Target, a ZAD domain-containing protein from aphids of the tribe Aphidini (possibly one domain of it): MPQRVMSDDMVVPINYLDLCRICLAEDHLSDILMFGETSIQWIKDIKTYFNVQLQFNDHKSTKLCRRCINKIESWRRDMRYAVNSQIIIDFFDRRVQSEMGINVEED

Starting design, a 117-residue nanobody: QVQLVESGGGLVQSGDSLRLSCTASGRSVSSLHMGWYRQAPGKRRELVADINIYGGINYADSVKGRFTISRDNTKDTVYLQMNSLKPEDTAVYYCNAIDYDELESYWGKGTQVTVSS

The predicted pose of the binder on its target:
């Protein structure tokens, strides 16, 4: 039987399954198990970015607020950007090494 | 692993009704996020309707009031009842299942729906 905690420091909401899994926000929540293919990617991103393992039927909130969803989406865009930048940087480095050294050996 | 088989497509006239069926094997449809998508020639595949693992239903705006998605857990089958069909509904209709336990997405081979004037 669920009991409500009545202390000022810690109050369990009537339905604590309606809190953001990450930041405990109560508003603008999306149930991340409702978005099909996007849900699969979000579950993986939540694990990588927040280090939170969200599992089907783990008896905890499956909801995230818009702000937390925006964080993992922005992070994934940033990661993609950084990966592309490394490709460009590696090209620059190889060109500079080739132009500077007569002892550069190709691996 | 989930296998999906669609049926019920065909050639009909504007104003007619059709009922599509998608039968799943390997997992109960009650534990899957099931959906119907469609793809017309030269267009992107678009969501038509889906039913989530909690039984909540969403429809594309273009089909609201005309199409109804439903689930029969005893037959592991999801249906799309299509009423008041229009030529714009002509497409290949695909069944999709999302398994959140395995983090996998499955697609049927599709069934053609053609609506003539």
């Amino acid at each position: 039987m669920p009991q409500r905690v009545m202390s000022d420091d810690m109050v369990v909401p009537i339905n604590y399954l309606d809190l953001c899994r990450i930041c405990l926000a109560e508003d603008h929540l999306s149930d991340i198990l409702m978005f099909g293919e996007t849900s699969i990617q979000w579950i993986k991103d939540i694990k990588t970015y927040f280090n939170v393992q969200l599992q089907f039927n783990d008896h905890k909130s499956t909801k995230l607020c818009r702000r937390c969803i925006n964080k993992i989406e922005s992070w994934r865009r940033d990661m993609r950007y950084a990966v592309n930048s490394q490709i460009i940087i590696d090209f620059f480095d190889r060109r500079v090494q080739s132009e500077m050294g007569i002892n550069v050996e190709e691996d | 692993q989930v296998q999906l088989v669609e049926s019920g497509g065909g050639l009909v006239q504007s104003g007619d009704s059709l009922r599509l069926s998608c039968t799943a094997s390997g997992r109960s449809v009650s534990s899957l996020h099931m959906g119907w998508y469609r793809q017309a020639p030269g267009k992107r595949r678009e969501l038509v309707a889906d039913i989530n693992i909690y039984g909540g239903i969403n429809y594309a705006d273009s089909v609201k009031g005309r199409f109804t998605i439903s689930r029969d857990n005893t037959k592991d089958t999801v249906y799309l009842q299509m009423n008041s069909l229009k030529p714009e509904d002509t497409a290949v209709y695909y069944c999709n299942a999302i398994d959140y336990d395995e983090l996998e997405s499955y697609w049927g081979k599709g069934t053609q729906v053609t609506v003539s004037s």

The site combines helical residues of the target (E37, S39, I40, I43 and K44), loop residues (L33, M34, G36, F56 and T62) and D31 on a strand. Numbering runs sequentially along each chain, with no antibody scheme applied. All structures and binding effects here are computed, and however reasonable they look, none has been measured.

The binder starts with CDR3 against the helix. Its I98 rests on the target's G36, E37 and I40, its L103 lies against I43 and K44, and its S105 hydrogen-bonds to E37. Binder Y100 sits among target L33, S39 and F56, with D101 also against F56. From the other loops, binder H33 and N52 meet target M34, while I53 meets L33 and F56. This design is the current lead until another outperforms it.

Trial 1, I98T+Y100L+E104L+S105R, comes out far behind in the prediction. The model cannot place this variant reliably, so only the old contacts can guide an explanation. Binder Y100 hydrogen-bonds to target S39 and to the backbone of L33 and G36, and leucine has neither its hydroxyl nor its ring. Threonine at 98 offers less nonpolar surface to target I40, and arginine at 105 is much longer than the serine that fits against E37. Any of these could outweigh an attraction between that arginine and the glutamate.

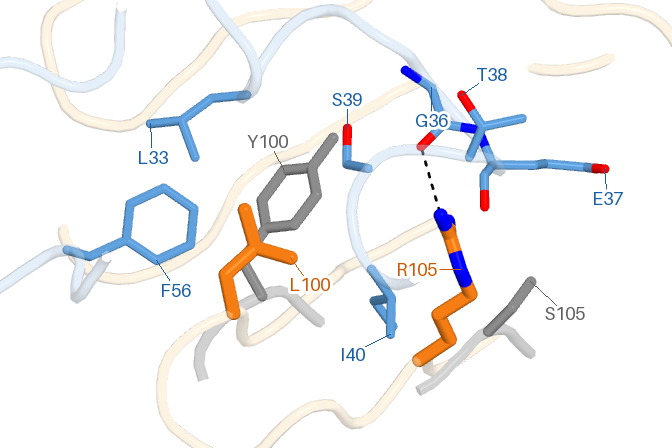
Y100L and S105R near target L33, E37, S39 and F56, with old side chains in gray, new ones in orange and target residues in blue. In every panel, a dashed line is a polar contact in that particular model; the description keeps to bonds found in a majority of the models.

Trial 2 makes N96T+Y100F, and the result is a clear predicted loss. Phenylalanine keeps the ring at binder position 100 but gives up the hydrogen bonds of the hydroxyl. Binder N96 only grazes target E37, although a residue at the base of CDR3 may also help shape the loop. The variant's placement is uncertain, and the cost cannot be assigned to either mutation.

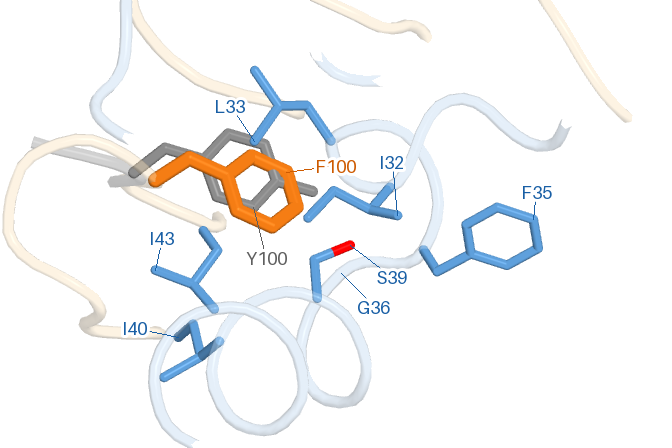
Y100F near target L33, G36 and S39, with the variant overlaid on the earlier design's pose.

With Y100R+E104D, trial 3 is much less likely to bind, by the model, and yields no dependable structure. Arginine puts a flexible, charged side chain where a flat ring lies against target L33 and F56, and burying that charge would probably be costly. Binder E104 only brushes target I40, so shortening it seems the milder change, though it is not tested alone.

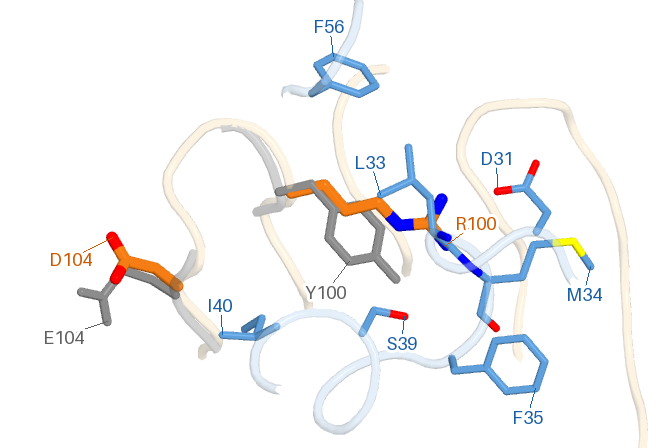
Y100R and E104D near target L33, S39, I40 and F56, superimposed on the earlier design's pose.

Trial 4 combines S28T+H33Y+L103E+E104K for a large predicted loss. Binder L103 covers target I43 and lies against K44. A glutamate there might pair with the lysine, but would also bring charge up to the isoleucine. Tyrosine at binder position 33 adds bulk beside target M34, position 104 reverses its charge, and S28 has no lasting contact to lose. With no settled arrangement to inspect, these remain possible causes only.

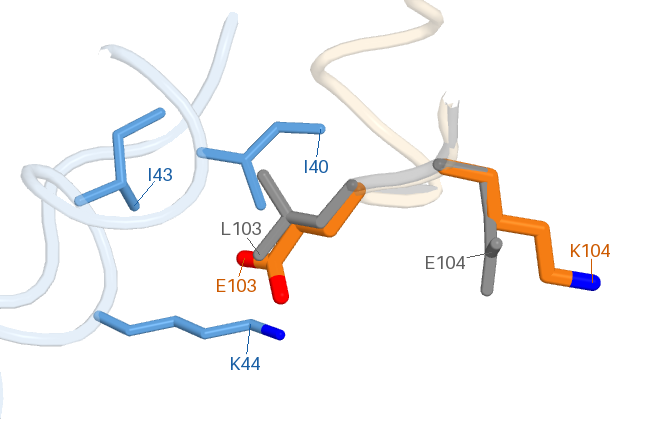
L103E and E104K beside target I40, I43 and K44, shown on the earlier design's pose.

In trial 5, Y100H+D101W falls far behind in the prediction. Histidine retains a ring at binder position 100, but a smaller and more polar one, probably less suited to target L33 and F56. Tryptophan at 101 could in principle stack on F56, yet it needs far more room than aspartate. The model finds no convincing way to seat the variant.

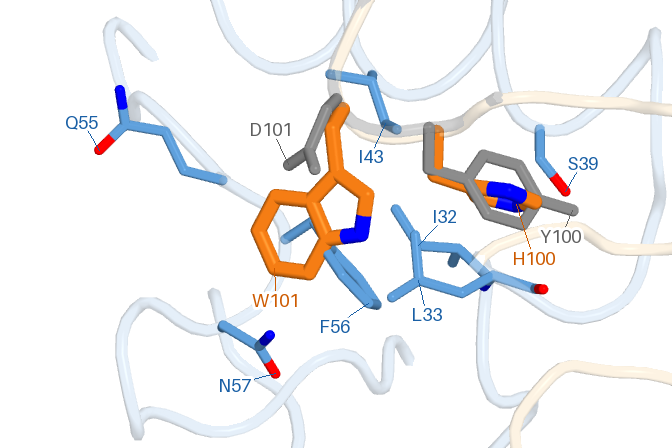
Y100H and D101W near target L33, S39 and F56, with the variant placed on the earlier design's pose.

In trial 6, N52H+Y54R+G56S+Y100F comes out clearly ahead in the prediction. In CDR2, binder Y54 only skims the target, whereas R54 hydrogen-bonds to T62 and the backbone of F56. Arginine's length and several hydrogen-bond donors suit this polar edge of the site. Binder H52 keeps the contact with target M34 and adds L33, which I53 lets go, and the new S56 lightly touches M34.

In CDR3, F100 loses the tyrosine's hydrogen bonds but stays against target L33, S39 and F56 and now reaches I43. Framework residue W107 also comes to rest on target E37. Since Y100F was part of a loss in trial 2, its effect may depend on its partners; the hydroxyl at least appears dispensable alongside this CDR2. No single mutation can take the credit, and all four carry forward into the current lead.

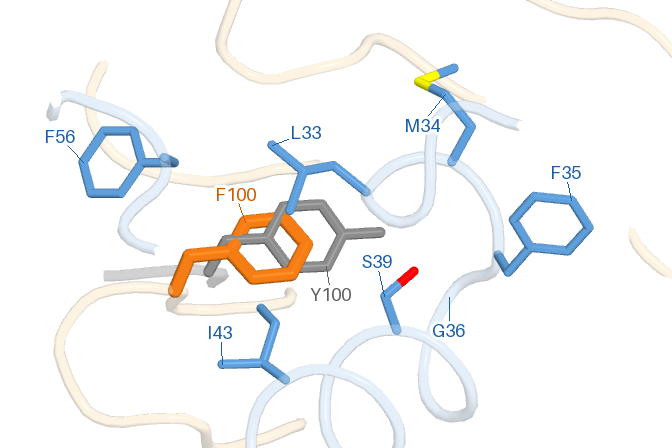
Y100F among target L33, G36, S39, I43 and F56.

Trial 7, H52K+I98T, brings a large predicted loss and an unreliable placement. Binder H52 lies against target L33 and M34, nonpolar residues with no charge to complement a lysine. Threonine preserves the branching of I98 but is shorter and polar, which may weaken its fit against target G36, E37 and I40. I98T has now appeared in two losses, both times with other mutations.

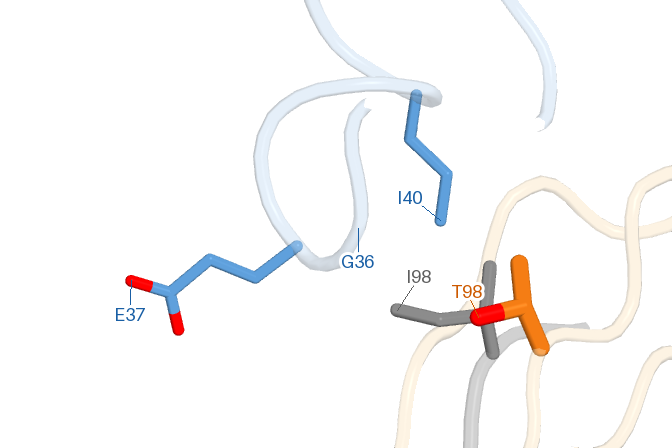
I98T beside target G36, E37 and I40.

By the model, I53V+I98A+L103V+S105F makes trial 8 far less likely to bind. Three nonpolar binder residues shrink together: I53 against target F56, I98 against I40, and L103 against I43 and K44. Phenylalanine at 105 meanwhile removes the hydrogen bond to target E37 and puts a large ring beside its charge. No trustworthy complex emerges, but gaps at some positions and crowding at another would be a plausible explanation.

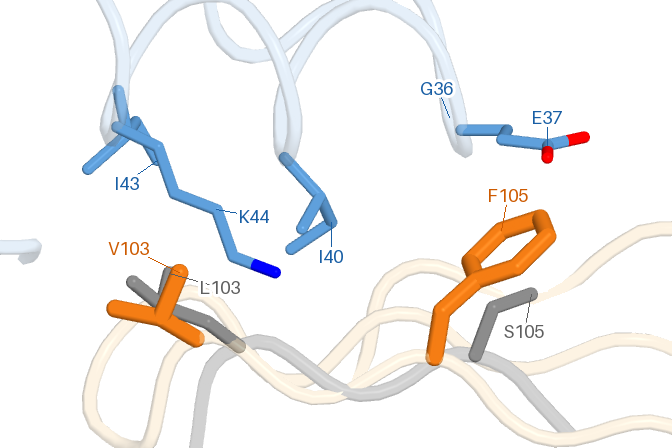
L103V and S105F near target E37, I40, I43 and K44.

Trial 9 introduces I98M+F100W+L103S+S105R and ends far behind the current lead in the prediction. Nearly all of the binder's contact with the helix changes at once. Methionine is more flexible than I98, tryptophan may overfill the space F100 occupies between target L33, I43 and F56, and serine leaves little to cover I43. Arginine at 105 again accompanies a loss despite the nearby target E37. The model leaves the binding mode unresolved.

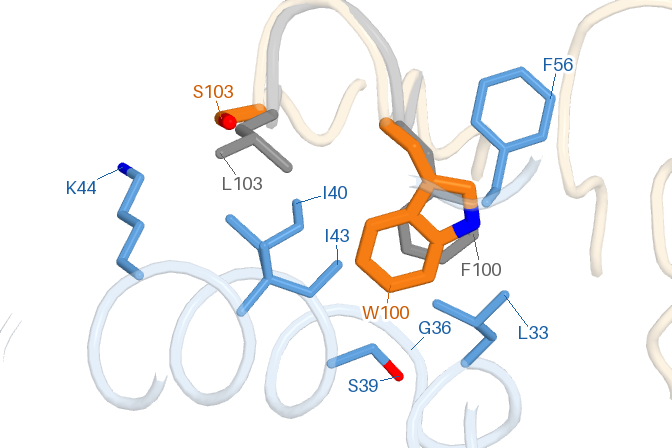
F100W and L103S near target L33, I43, K44 and F56, overlaid on the earlier design's pose.

In trial 10, I98V+L103I gives a large predicted loss. Both mutations are conservative: valine removes one carbon from the binder residue over target G36 and I40, and isoleucine moves the branch point of the residue against I43 and K44. Even so, the model no longer places the binder with confidence. This suggests that at least one of these positions depends on exact shape, and that being nonpolar is not enough.

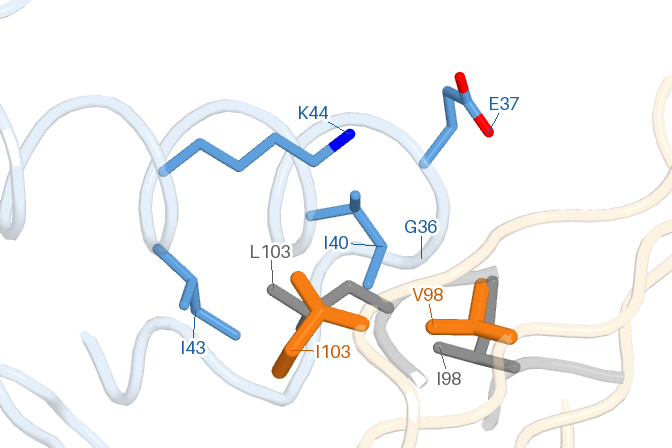
L103I and I98V along target G36, E37, I40, I43 and K44.

Trial 11, S28A+H33A, delivers a large predicted gain. Both mutations are in CDR1. Binder position 28 has no stable target contact before or after, and A33 gives up the contact that histidine makes with target M34. The new interactions appear in CDR2, where R54 forms a salt bridge with target D31 and I53 regains L33, while H52 leaves L33 and stays on M34.

One reading is that removing the histidine lets CDR2 settle more favorably against the target. That would also fit the loss with the bulkier tyrosine in trial 4, but neither trial isolates position 33. Both alanines join the current lead.

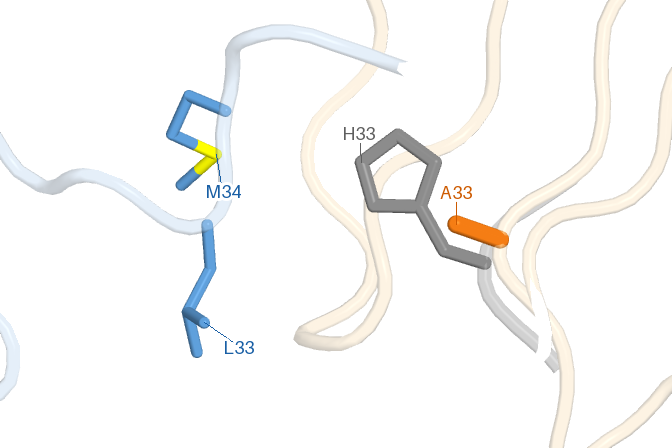
The binder's H33A beside target L33 and M34.

For trial 12, H52V+F100V leaves the design much less likely to bind, by the model. Two binder rings become short, branched side chains. Valine is chemically compatible with the nonpolar surroundings, but at 100 it probably cannot span target L33, S39, I43 and F56, and at 52 it may fall short of M34. The predicted structure is too uncertain to confirm either gap.

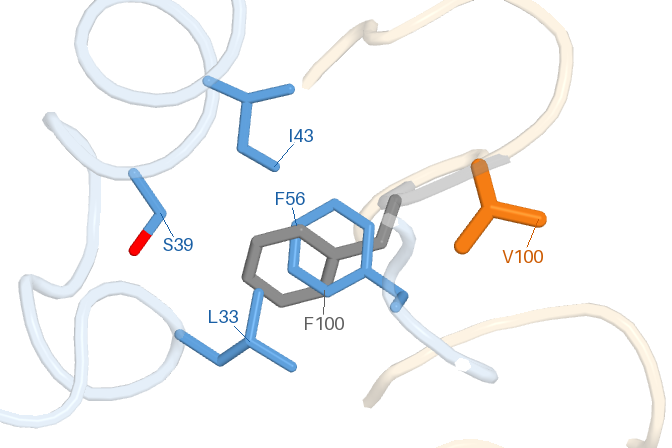
F100V among target L33, S39, I43 and F56.

Trial 13 pairs S56H+L103I, and a large predicted loss follows, with no well-defined complex. Binder S56 only just reaches target M34, where a histidine could crowd the interface. L103I appears in a second large loss, now with a different partner. That strengthens the suspicion that leucine's shape matters against target I43 and K44, though the other mutation could be responsible each time.

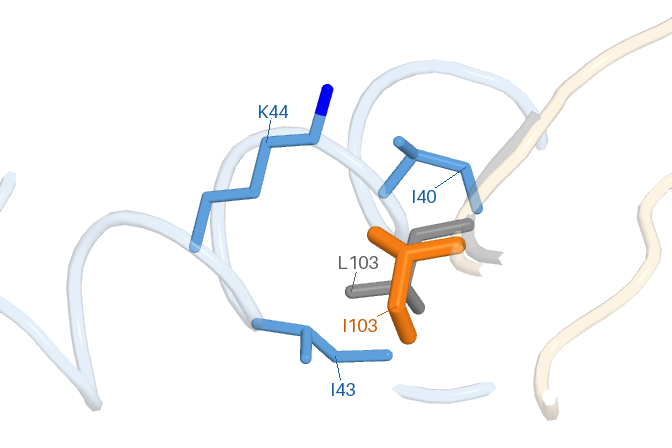
L103I beside target I40, I43 and K44.

R54Q+S56I+F100W+E104W puts trial 14 far behind in the prediction. Glutamine can still hydrogen-bond, but it is shorter than binder R54 and has no charge to pair with target D31. The other mutations all add bulk: isoleucine near target M34, one tryptophan in the space F100 fills, and another near I40. The variant has no reliable placement, so the lost salt bridge cannot be weighed against possible crowding.

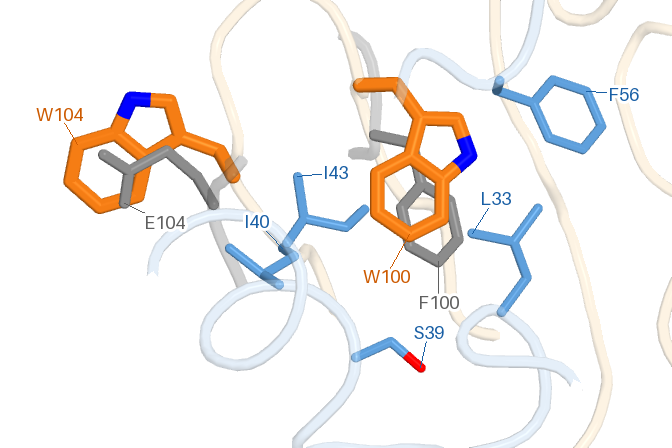
F100W and E104W near target L33, I40, I43 and F56.

Trial 15, A33H+I53P+R54K+S105A, is a large predicted loss. Here the new contacts can be read. Binder K54 keeps a positive charge but loses both the salt bridge to target D31 and the hydrogen bond to T62, merely grazing F56 and N57. P53 gives up the contacts with target L33 and F56, and proline may also distort CDR2. A105 still touches target E37 but has no hydroxyl to bond with it.

Binder H52 picks up target F56 as D101 loses it, and the restored H33 meets M34 again. These additions evidently do not compensate, though the individual costs cannot be separated.

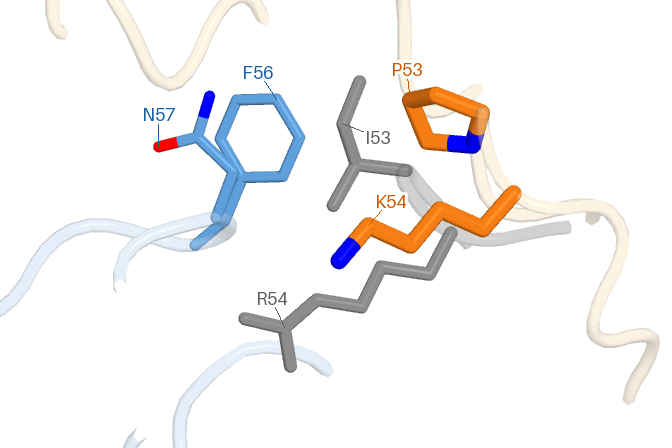
R54K and I53P near target F56 and N57, with the old binder overlaid on the new pose.

With I98F+D101I, trial 16 comes out far behind in the prediction. Phenylalanine may be too large for the place binder I98 takes against target G36, E37 and I40. Isoleucine at 101 looks a reasonable partner for target F56, but it replaces an aspartate that may help the loop turn or stay solvated. The model offers no firm arrangement to distinguish these possibilities.

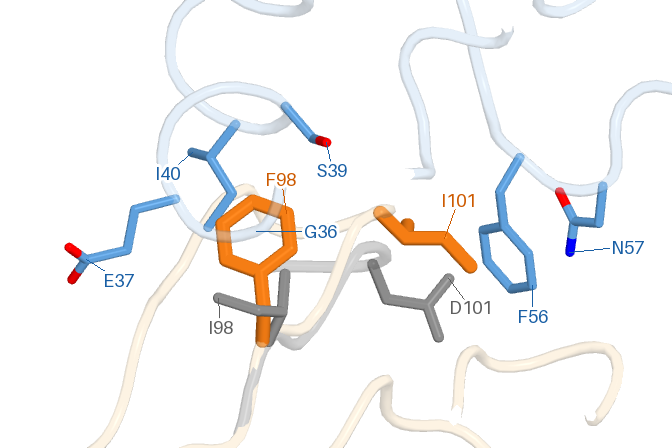
I98F and D101I near target G36, E37, I40 and F56, superimposed on the earlier design's pose.

The best design is the one from trial 11, carrying S28A+H33A+N52H+Y54R+G56S+Y100F. It comes out far ahead of the start in the prediction, with moderate confidence in its modelled interface.

Final design: QVQLVESGGGLVQSGDSLRLSCTASGRAVSSLAMGWYRQAPGKRRELVADIHIRGSINYADSVKGRFTISRDNTKDTVYLQMNSLKPEDTAVYYCNAIDFDELESYWGKGTQVTVSS

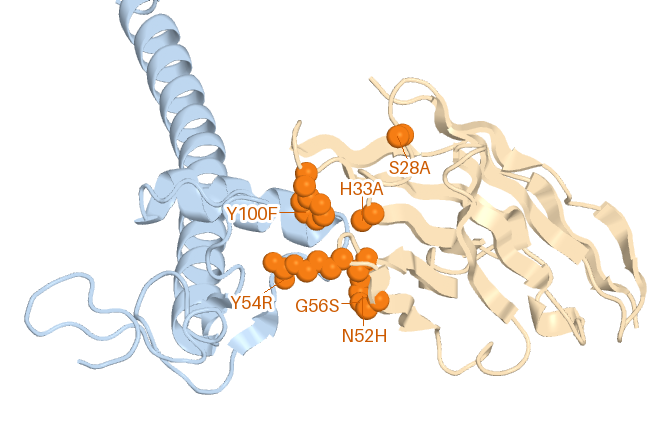
The whole final complex, with the target in pale blue, the binder in pale orange and side chains that differ from the start as orange spheres.

Against this target, the predictions favor a closely fitted nonpolar center. In CDR3, that means isoleucine at 98 over target G36 and I40, phenylalanine at 100 among L33, I43 and F56, and leucine at 103 against I43 and K44. Binder I53 and D101 add contact with target F56, and H52 covers M34. At the edges, the model favors arginine at 54 to reach target D31 and T62, and serine at 105, which together with framework W107 hydrogen-bonds to E37. A small side chain at binder position 33 accompanies the largest predicted gain.

The predictions argue against resizing or reshaping binder positions 98 and 103, putting charged, non-aromatic or oversized residues at 100, and giving up R54 or the hydroxyl at 105. Every trial changes several residues, so these preferences are inferred from combinations and are best tested one mutation at a time.